Mutations in a minibinder against a bacterial DUF6984 protein

Our target is a DUF6984 domain-containing protein from bacteria, with this sequence: MPLRKPSPEELRFISFLIREASTKIASKWEDSLMVTSMDDAGLGSLLLYPSGKIVNDREFGRVMFEVEFKDADNVPVVASLNLDQHGELFELDIWKVNFDPLIRFPDV

We start from a minibinder of 65 residues: MLTVKEVLEALRGYYPDNYDDFVEAVREYRGSDDIEDAVYDVLEEHGLPVNKPAARIIVRLLLKL

Computed backbone of the complex, before any changes:
């Protein structure tokens, strides 16, 4: 699971979720953010690495912002932007209710 | 603009038997540290793609009911 730069679509959606959240992220994550697709999810969920490096021993801390939307095929999707125990970007959880892969993020 | 109720109604429409099991698991394990694992086990039992993100989200939504 190699680190990669987020796609423009992924970055726009993550930025949207951060803007909608009431809590600000202190780090300058946009320039250094790297991601990996979650292996068993395969469905659009991402591990987030705001420092640009793999960080071990991270744990779920809290949900920063959660949104419900319809995918391109009208199937509902829930996206959750989560922070680790230190308040850093941790993961983007994607769940489409029919368990199919996400087709695309909404226009934001 | 979707509501939590609309999302859960869609889940019920796609997987009515799983939905009842998710609801039962959340009711039984409410307040337990094991609630996400209980929902994860429902996914596995029904042959759905097992993943912790889906289980966590389903728990959060059902707890709002």
């Amino acid at each position: 699971m190699p680190l990669r730069k987020p796609s423009p679509e992924e970055l726009r959606f993550i930025s949207f979720l951060i803007r909608e959240a009431s809590t600000k992220i202190a780090s300058k994550w946009e320039d250094s953010l790297m991601v990996t697709s979650m292996d068993d999810a395969g469905l659009g969920s991402l591990l987030l690495y705001p420092s640009g490096k793999i960080v071990n021993d991270r744990e779920f801390g809290r949900v920063m912002f959660e949104v419900e939307f319809k995918d391109a095929d009208n199937v509902p999707v829930v996206a959750s932007l989560n922070l680790d125990q230190h308040g850093e970007l941790f993961e983007l959880d994607i769940w489409k209710v029919n368990f199919d892969p996400l087709i695309r993020f909404p226009d934001v | 603009m979707l509501t939590v109720k609309e999302v859960l109604e869609a889940l019920r429409g796609y997987y009515p038997d799983n939905y009842d099991d998710f609801v039962e698991a959340v009711r039984e394990y409410r307040g337990s540290d094991d609630i996400e694992d209980a929902v994860y086990d429902v996914l596995e039992e029904h042959g759905l793609p097992v993943n912790k993100p889906a289980a966590r989200i389903i728990v959060r939504l059902l707890l709002k009911l």

Nothing here is measured in a lab: the structures and the effects of the mutations are all computed predictions.

We begin with histidine in place of Leu48 on the binder, and predicted binding is about level with the starting design. This loop residue rests against the target's Phe99, as leucine or as histidine. Nearby, the binder's Pro49 loses touch with Phe99, while its Leu11 and Ile58 come into contact. The packing around that ring seems able to rearrange at little cost, and we stay with the starting design.

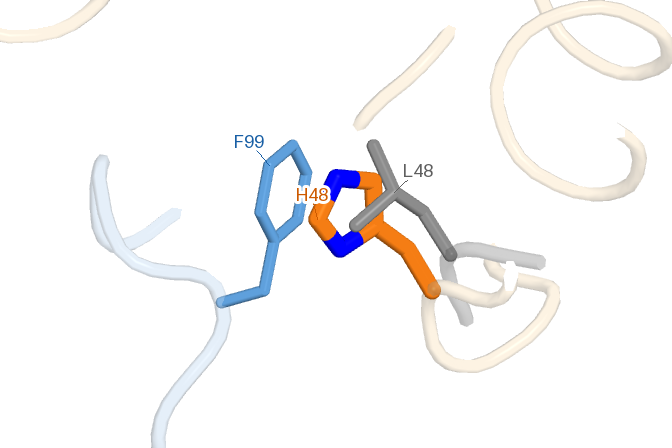
Histidine (orange) in place of the binder's Leu48 (gray), with the target's Phe99 in blue. In every panel, a dashed line is a polar contact in that particular model; the description keeps to bonds found in a majority of the models.

With phenylalanine in place of Tyr14, the binder is predicted to hold the target about as firmly as before. From the first helix, either ring lies against the target's Val75, Val97 and Asn98. The mutation removes only a hydroxyl, so that group appears to add little here. We keep the tyrosine.

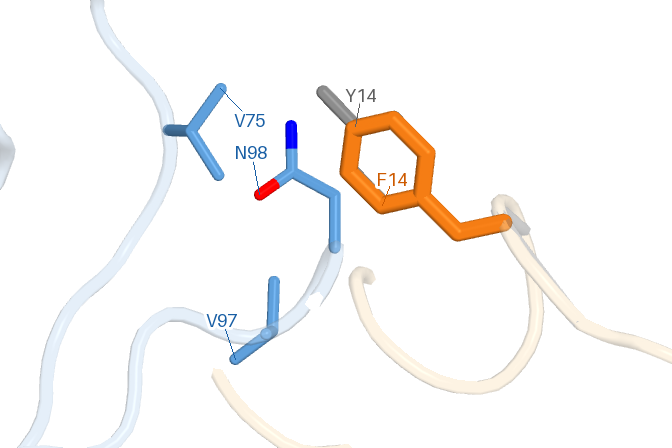
Phenylalanine in place of the binder's Tyr14, beside the target's Val75, Val97 and Asn98.

According to the prediction, the mutant with serine in place of Leu11 binds far worse than the starting design. Leucine, in the first helix, sits against the target's Trp95. Serine still touches Trp95 and also meets the target's Val97, but the binder's Tyr15 loses its hydrogen bond to the backbone of target Asn98, along with its packing against Asn98 and Phe99. Perhaps so short a side chain fails to support the arrangement that holds Tyr15 in position.

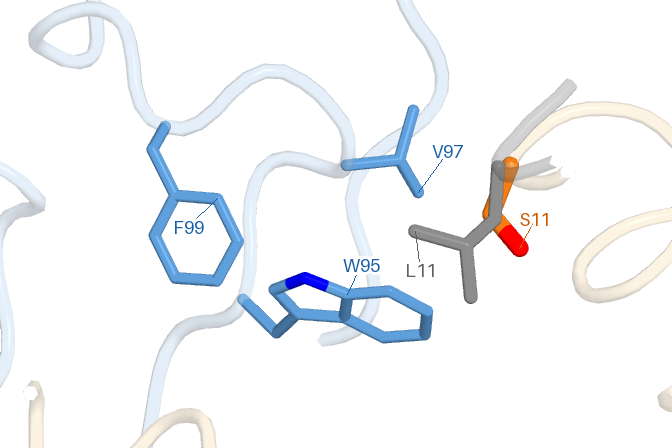
Serine in place of the binder's Leu11, with the target's Trp95, Val97 and Phe99.

With glutamate in place of Asp41, in the binder's third helix, modelled binding is essentially unaffected. Neither acid makes a lasting contact with the target, and the charge stays the same. The binder's Asn51 picks up a contact with the target's Asp40, without evident benefit, so we leave this mutation behind.

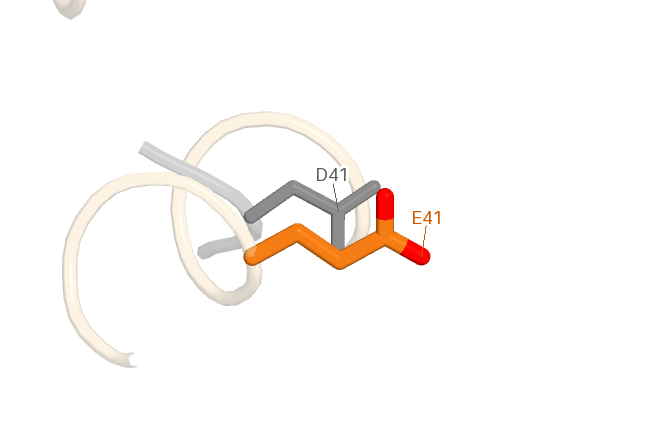
Glutamate in place of the binder's Asp41, with no target residue close enough to draw.

There is reason to expect that serine in place of the binder's Ala10 makes binding neither stronger nor weaker. Both small side chains, on the first helix, fit against the target's Pro76. There seems to be room for a hydroxyl, but it finds no hydrogen-bonding partner on the target. Alanine stays.

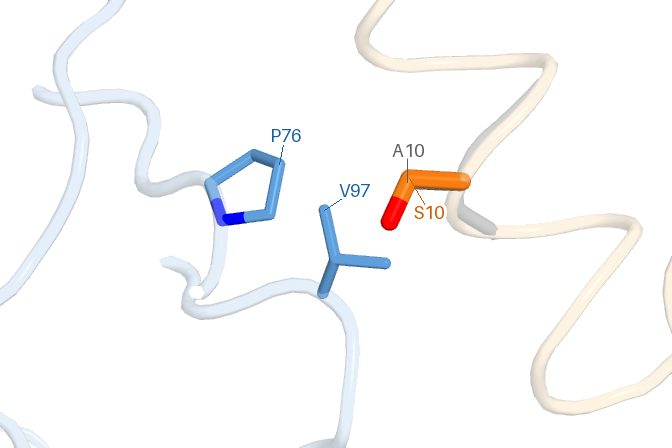
Serine in place of the binder's Ala10, near the target's Pro76 and Val97.

Now take leucine in place of Ile58, in the binder's fourth helix: computed binding is roughly flat against the starting design. Both isomers lean on the target's Trp95, and in the mutant the binder's Leu61 settles against it too. The broad tryptophan ring apparently accepts either hydrophobic shape, and we keep isoleucine.

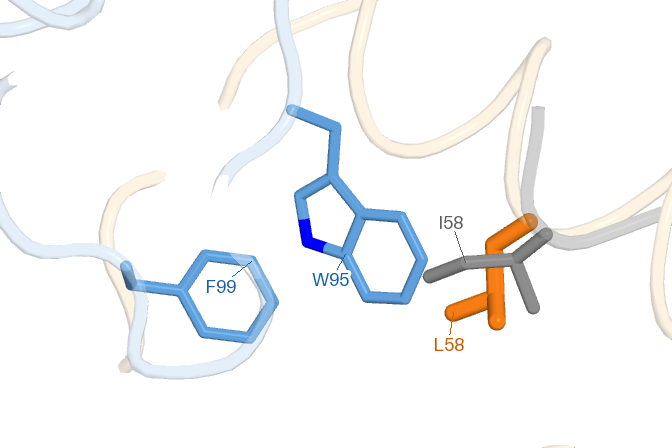
Leucine in place of the binder's Ile58, with the target's Trp95 and Phe99.

With valine in place of Leu61, the binder is expected to hold the target about as firmly. This fourth-helix leucine only grazes the target's Glu66, Glu68, Val78 and Trp95, and valine just brushes Val78, so there is probably little to lose. Elsewhere, the target's Val97 trades contact with the binder's Tyr14 for its Leu11, and the binder's Ile57 reaches target Ser80 and Ile94. The starting design remains the best design so far.

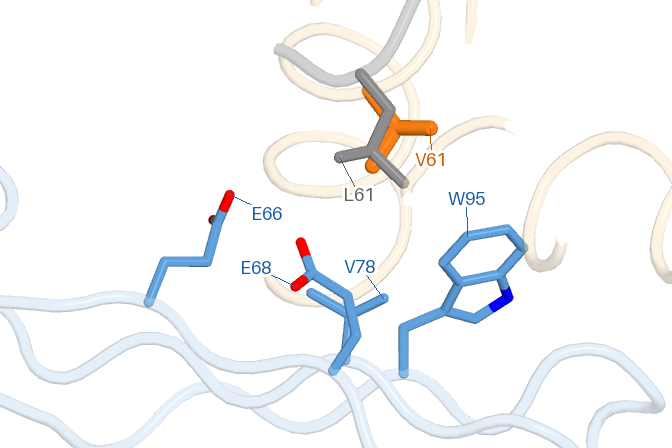
Valine in place of the binder's Leu61, with the target's Glu66, Glu68, Val78 and Trp95.

The prediction has the mutant with lysine in place of Arg56 binding better than the best design so far. Arginine, on the fourth helix, forms salt bridges with Glu91 and Asp93 on a target strand and lies against the target's Phe60. Lysine keeps the salt bridges and gives up Phe60, while the binder's Pro53 gains a contact with target Ser45. Its more compact charged group may fit these acids better, though the contacts do not settle the reason. We carry Lys56 forward.

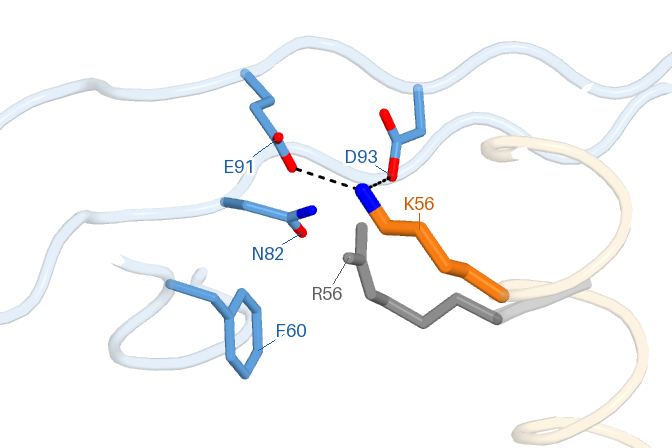
Lysine in place of the binder's Arg56, with the target's Phe60, Asn82, Glu91 and Asp93.

With phenylalanine in place of Val7 and valine in place of Leu11, both in the binder's first helix, predicted binding is far worse. Phenylalanine keeps the old contacts with the target's Glu68, Val78 and Trp95 and spreads onto Pro76, Val77 and Val97. The new valine still touches target Trp95 and Val97. But the binder's Tyr15 moves its hydrogen bond from the backbone of target Asn98 to that of Val97. The wider contact may come at the price of a distorted fit, although we cannot blame either mutation alone.

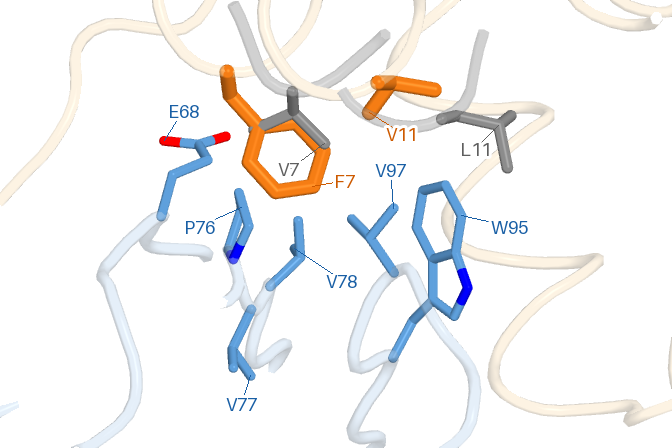
Phenylalanine and valine in place of the binder's Val7 and Leu11, with the target's Glu68, Pro76, Val77, Val78, Trp95 and Val97.

We can expect alanine in place of the binder's Ile58 to make binding neither stronger nor weaker. Even this small side chain reaches the target's Trp95, which suggests that bulk is not essential here. The binder's Ile57 gains contacts with target Ser80 and Ile94, while the binder's Leu43 leaves target Phe99 and its Lys64 loses a salt bridge to target Glu66. These shifts may offset one another. Isoleucine stays.

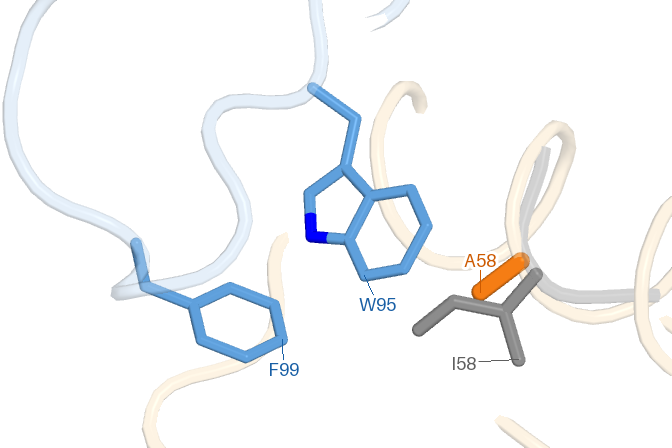
Alanine in place of the binder's Ile58, beside the target's Trp95 and Phe99.

Next comes methionine in place of Leu43 on the binder, and modelled binding is up on the best design so far. This third-helix position meets the target's Phe99 before and after, so the contacts alone do not explain the gain. Methionine is longer and more flexible, and its sulfur interacts well with aromatic rings, which could give a closer fit. Met43 joins Lys56 in the design.

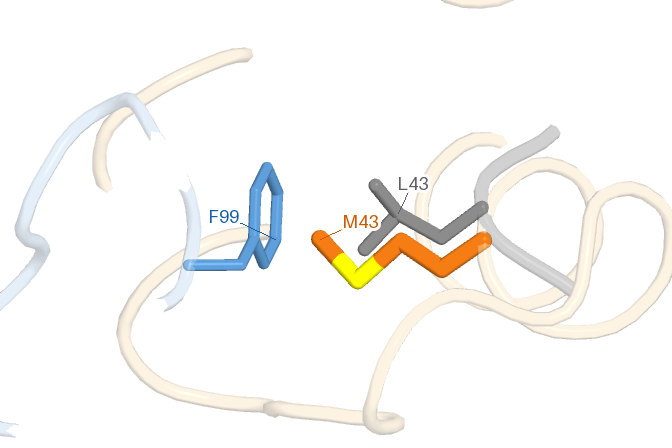
Methionine in place of the binder's Leu43, with the target's Phe99.

With asparagine in place of Leu11 and histidine in place of Leu48, the binder is predicted to hold the target more firmly. Asparagine stays against the target's Trp95 and adds a hydrogen bond to the backbone of its Val97, while histidine keeps the contact with target Phe99. The binder's Leu8, Phe22 and Asn51 now reach the target's Trp95, Phe99 and Leu43, respectively, although the binder's Leu2 leaves target Phe69 and its Val7 leaves target Trp95.

It is tempting to credit the amide, which makes a backbone bond seen with none of leucine, serine or valine. But asparagine is never tried alone, and the neutral result for histidine comes from a different background. We carry both forward as a pair.

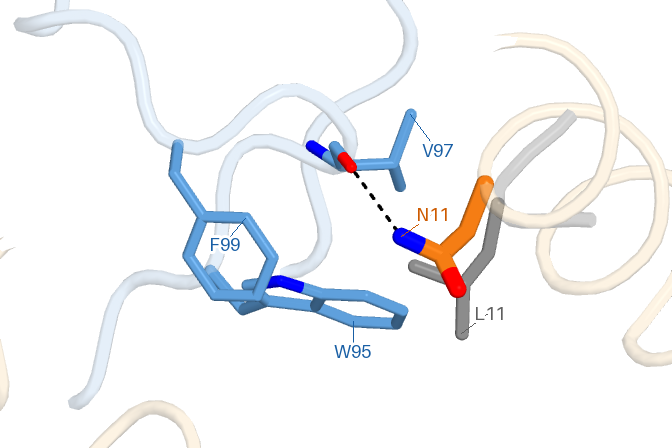
Asparagine in place of the binder's Leu11, with the target's Trp95, Val97 and Phe99.

By the prediction, the mutant with leucine in place of Tyr14 and leucine in place of Lys64 binds far worse than the best design so far. The tyrosine covers the target's Val75, Val97 and Asn98, whereas leucine merely skims its Pro76. At the end of the binder's fourth helix, the salt bridge to target Glu66 disappears. The binder's Tyr15 also loses its hydrogen bond to target Asn98 and its contact with Phe99. Since that salt bridge also vanishes in the Ala58 mutant without evident cost, the missing ring is the likelier cause, but the mutations are not separated.

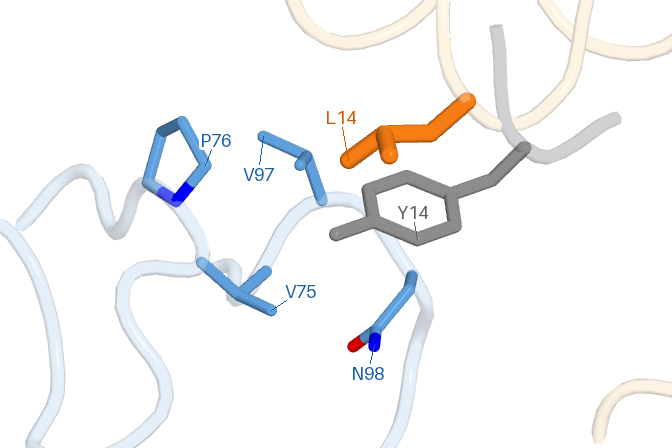
Leucine in place of the binder's Tyr14, with the target's Val75, Pro76, Val97 and Asn98.

With tyrosine in place of the binder's Pro49, computed binding is much worse. This loop proline only brushes the target's Leu43 and Phe99, and tyrosine finds no stable contact. The losses appear far along the chain: the binder's Leu2 leaves target Lys70, and its Val7 exchanges target Glu68 and Val78 for Trp95. Proline restricts the backbone, so it may shape the loop in a way that seats the whole binder.

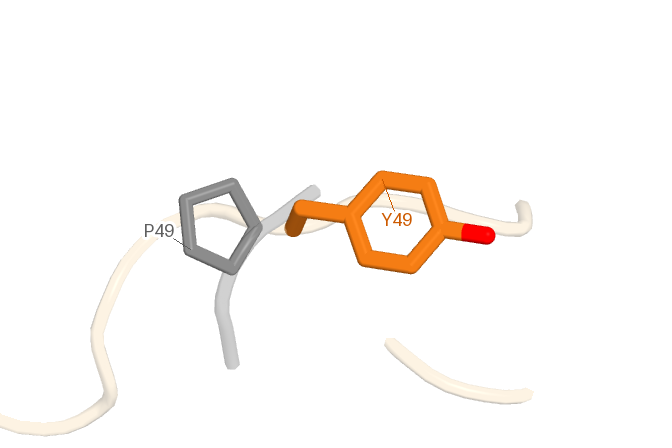
Tyrosine in place of the binder's Pro49, with the old binder laid onto the new pose and no target residue near enough to draw.

There is reason to expect that serine in place of the binder's Arg60 makes binding weaker. From the fourth helix, arginine lies against the target's Val63, forms a salt bridge with its Glu66 and hydrogen-bonds to its Ser80. Serine hardly reaches Glu66, and the binder's Lys56 also loses its salt bridge to target Asp93. Length and positive charge both seem useful over these acidic strands.

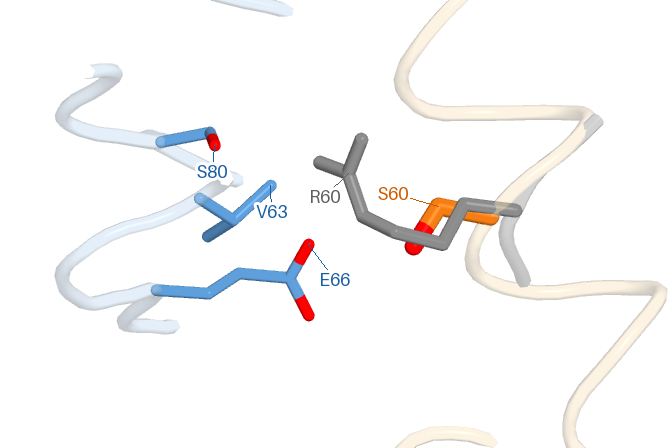
Serine in place of the binder's Arg60, with the target's Val63, Glu66 and Ser80.

Put asparagine in place of Tyr14 and glycine in place of Ile57 on the binder, and predicted binding is sharply down on the best design so far. The mutant cannot be placed reliably on the target, so we can reason only from what is removed. Isoleucine spans the target's Val78, Ser80, Asp93, Ile94 and Trp95, and tyrosine covers its Val75, Val97 and Asn98. Glycine offers no side chain and may loosen the fourth helix, while asparagine lacks the aromatic face. Either or both could be responsible.

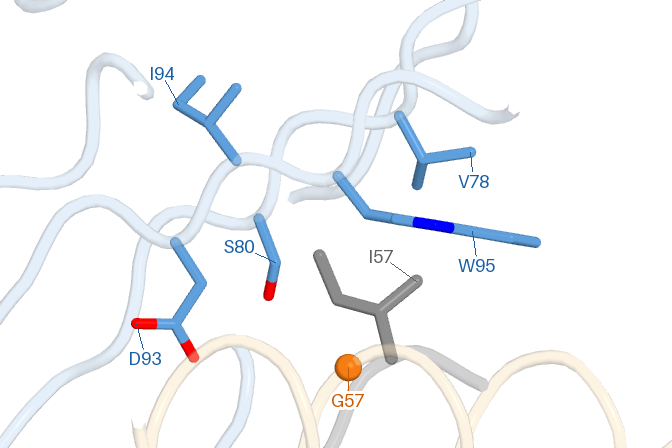
Glycine in place of the binder's Ile57, with the mutant laid onto the earlier design's pose beside the target's Val78, Ser80, Asp93, Ile94 and Trp95.

With phenylalanine in place of Tyr15, the binder is modelled as holding the target far less firmly. The ring, in the loop after the first helix, still lies against the target's Asn98 and Phe99, but without the hydroxyl it cannot bond to the Asn98 backbone. The binder's Val7 regains target Trp95, which does not make up for it. This is our clearest sign that the hydrogen bond matters. Notice that the same swap makes little difference next door, at position 14.

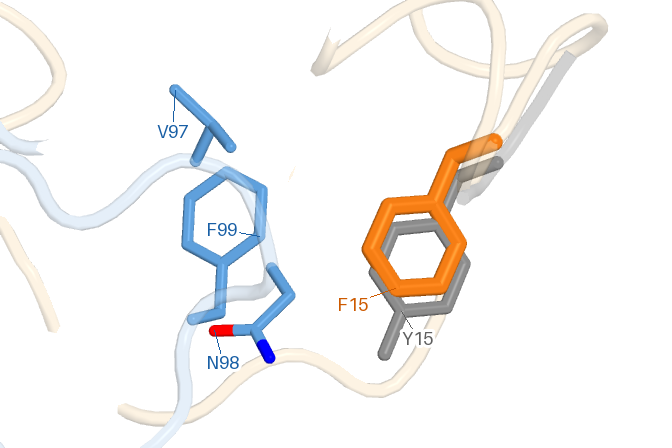
Phenylalanine in place of the binder's Tyr15, with the target's Val97, Asn98 and Phe99.

According to the prediction, the mutant with threonine in place of Arg60 binds worse than the best design so far. Like serine, threonine loses the target's Val63 and Ser80 and only grazes its Glu66, and again the binder's Lys56 loses its salt bridge to target Asp93. A short, neutral side chain apparently cannot stand in for arginine.

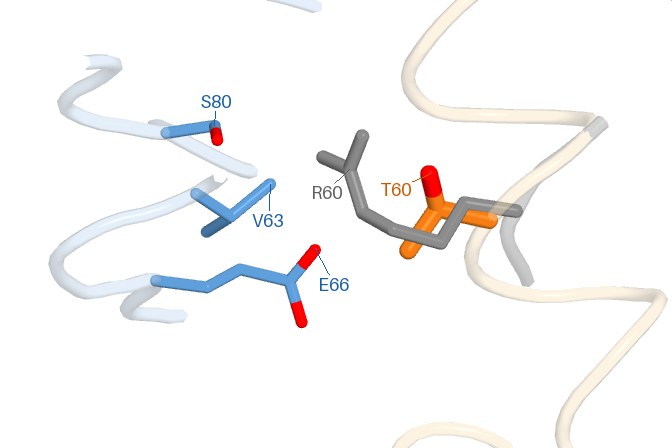
Threonine in place of the binder's Arg60, with the target's Val63, Glu66 and Ser80.

The best design overall therefore has asparagine in place of Leu11, methionine in place of Leu43, histidine in place of Leu48 and lysine in place of Arg56. It is predicted to bind far better than the starting design, and its interface is modelled with confidence. Here is its sequence: MLTVKEVLEANRGYYPDNYDDFVEAVREYRGSDDIEDAVYDVMEEHGHPVNKPAAKIIVRLLLKL

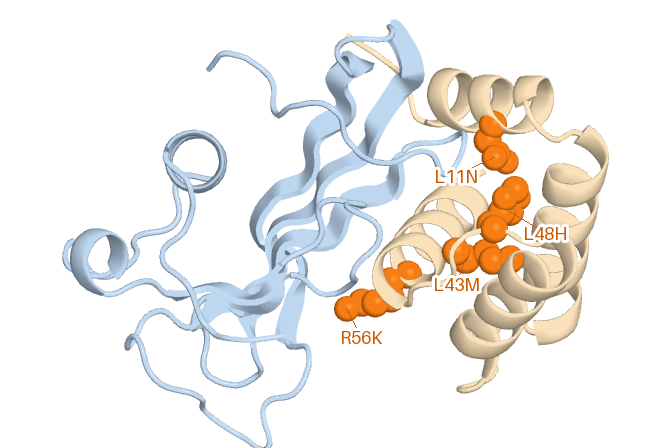
The whole final complex, with the target in pale blue, the binder in pale orange and the side chains that differ from the start as orange spheres.

So what does this target want from a binder? Along the target's loop from Val97 to Phe99, the predictions favor aromatic packing combined with hydrogen bonds to the backbone. On the binder, that means tyrosine at 15, an aromatic ring at 14, and asparagine at 11, which is favored together with histidine at 48. Against the target's Phe99, they prefer methionine to leucine at binder position 43.

Across the target's strands, the favored design lays Ile57 over target Val78 and Trp95, though that isoleucine is never changed alone. It meets the acids with long, positive side chains: lysine at 56 for the target's Glu91 and Asp93, and arginine at 60 for its Glu66. Binder positions 10, 41, 58 and 61 tolerate the replacements tried.

The predictions argue against serine at binder position 11, short neutral residues at 60, and trading the proline at 49 for tyrosine. They also disfavor phenylalanine at 7 combined with valine at 11, and both combinations that remove the ring at 14. Above all, they favor leaving the binder's Tyr15 bonded to the backbone of the target's Asn98, because every mutant seen to lose that bond is predicted to bind far worse.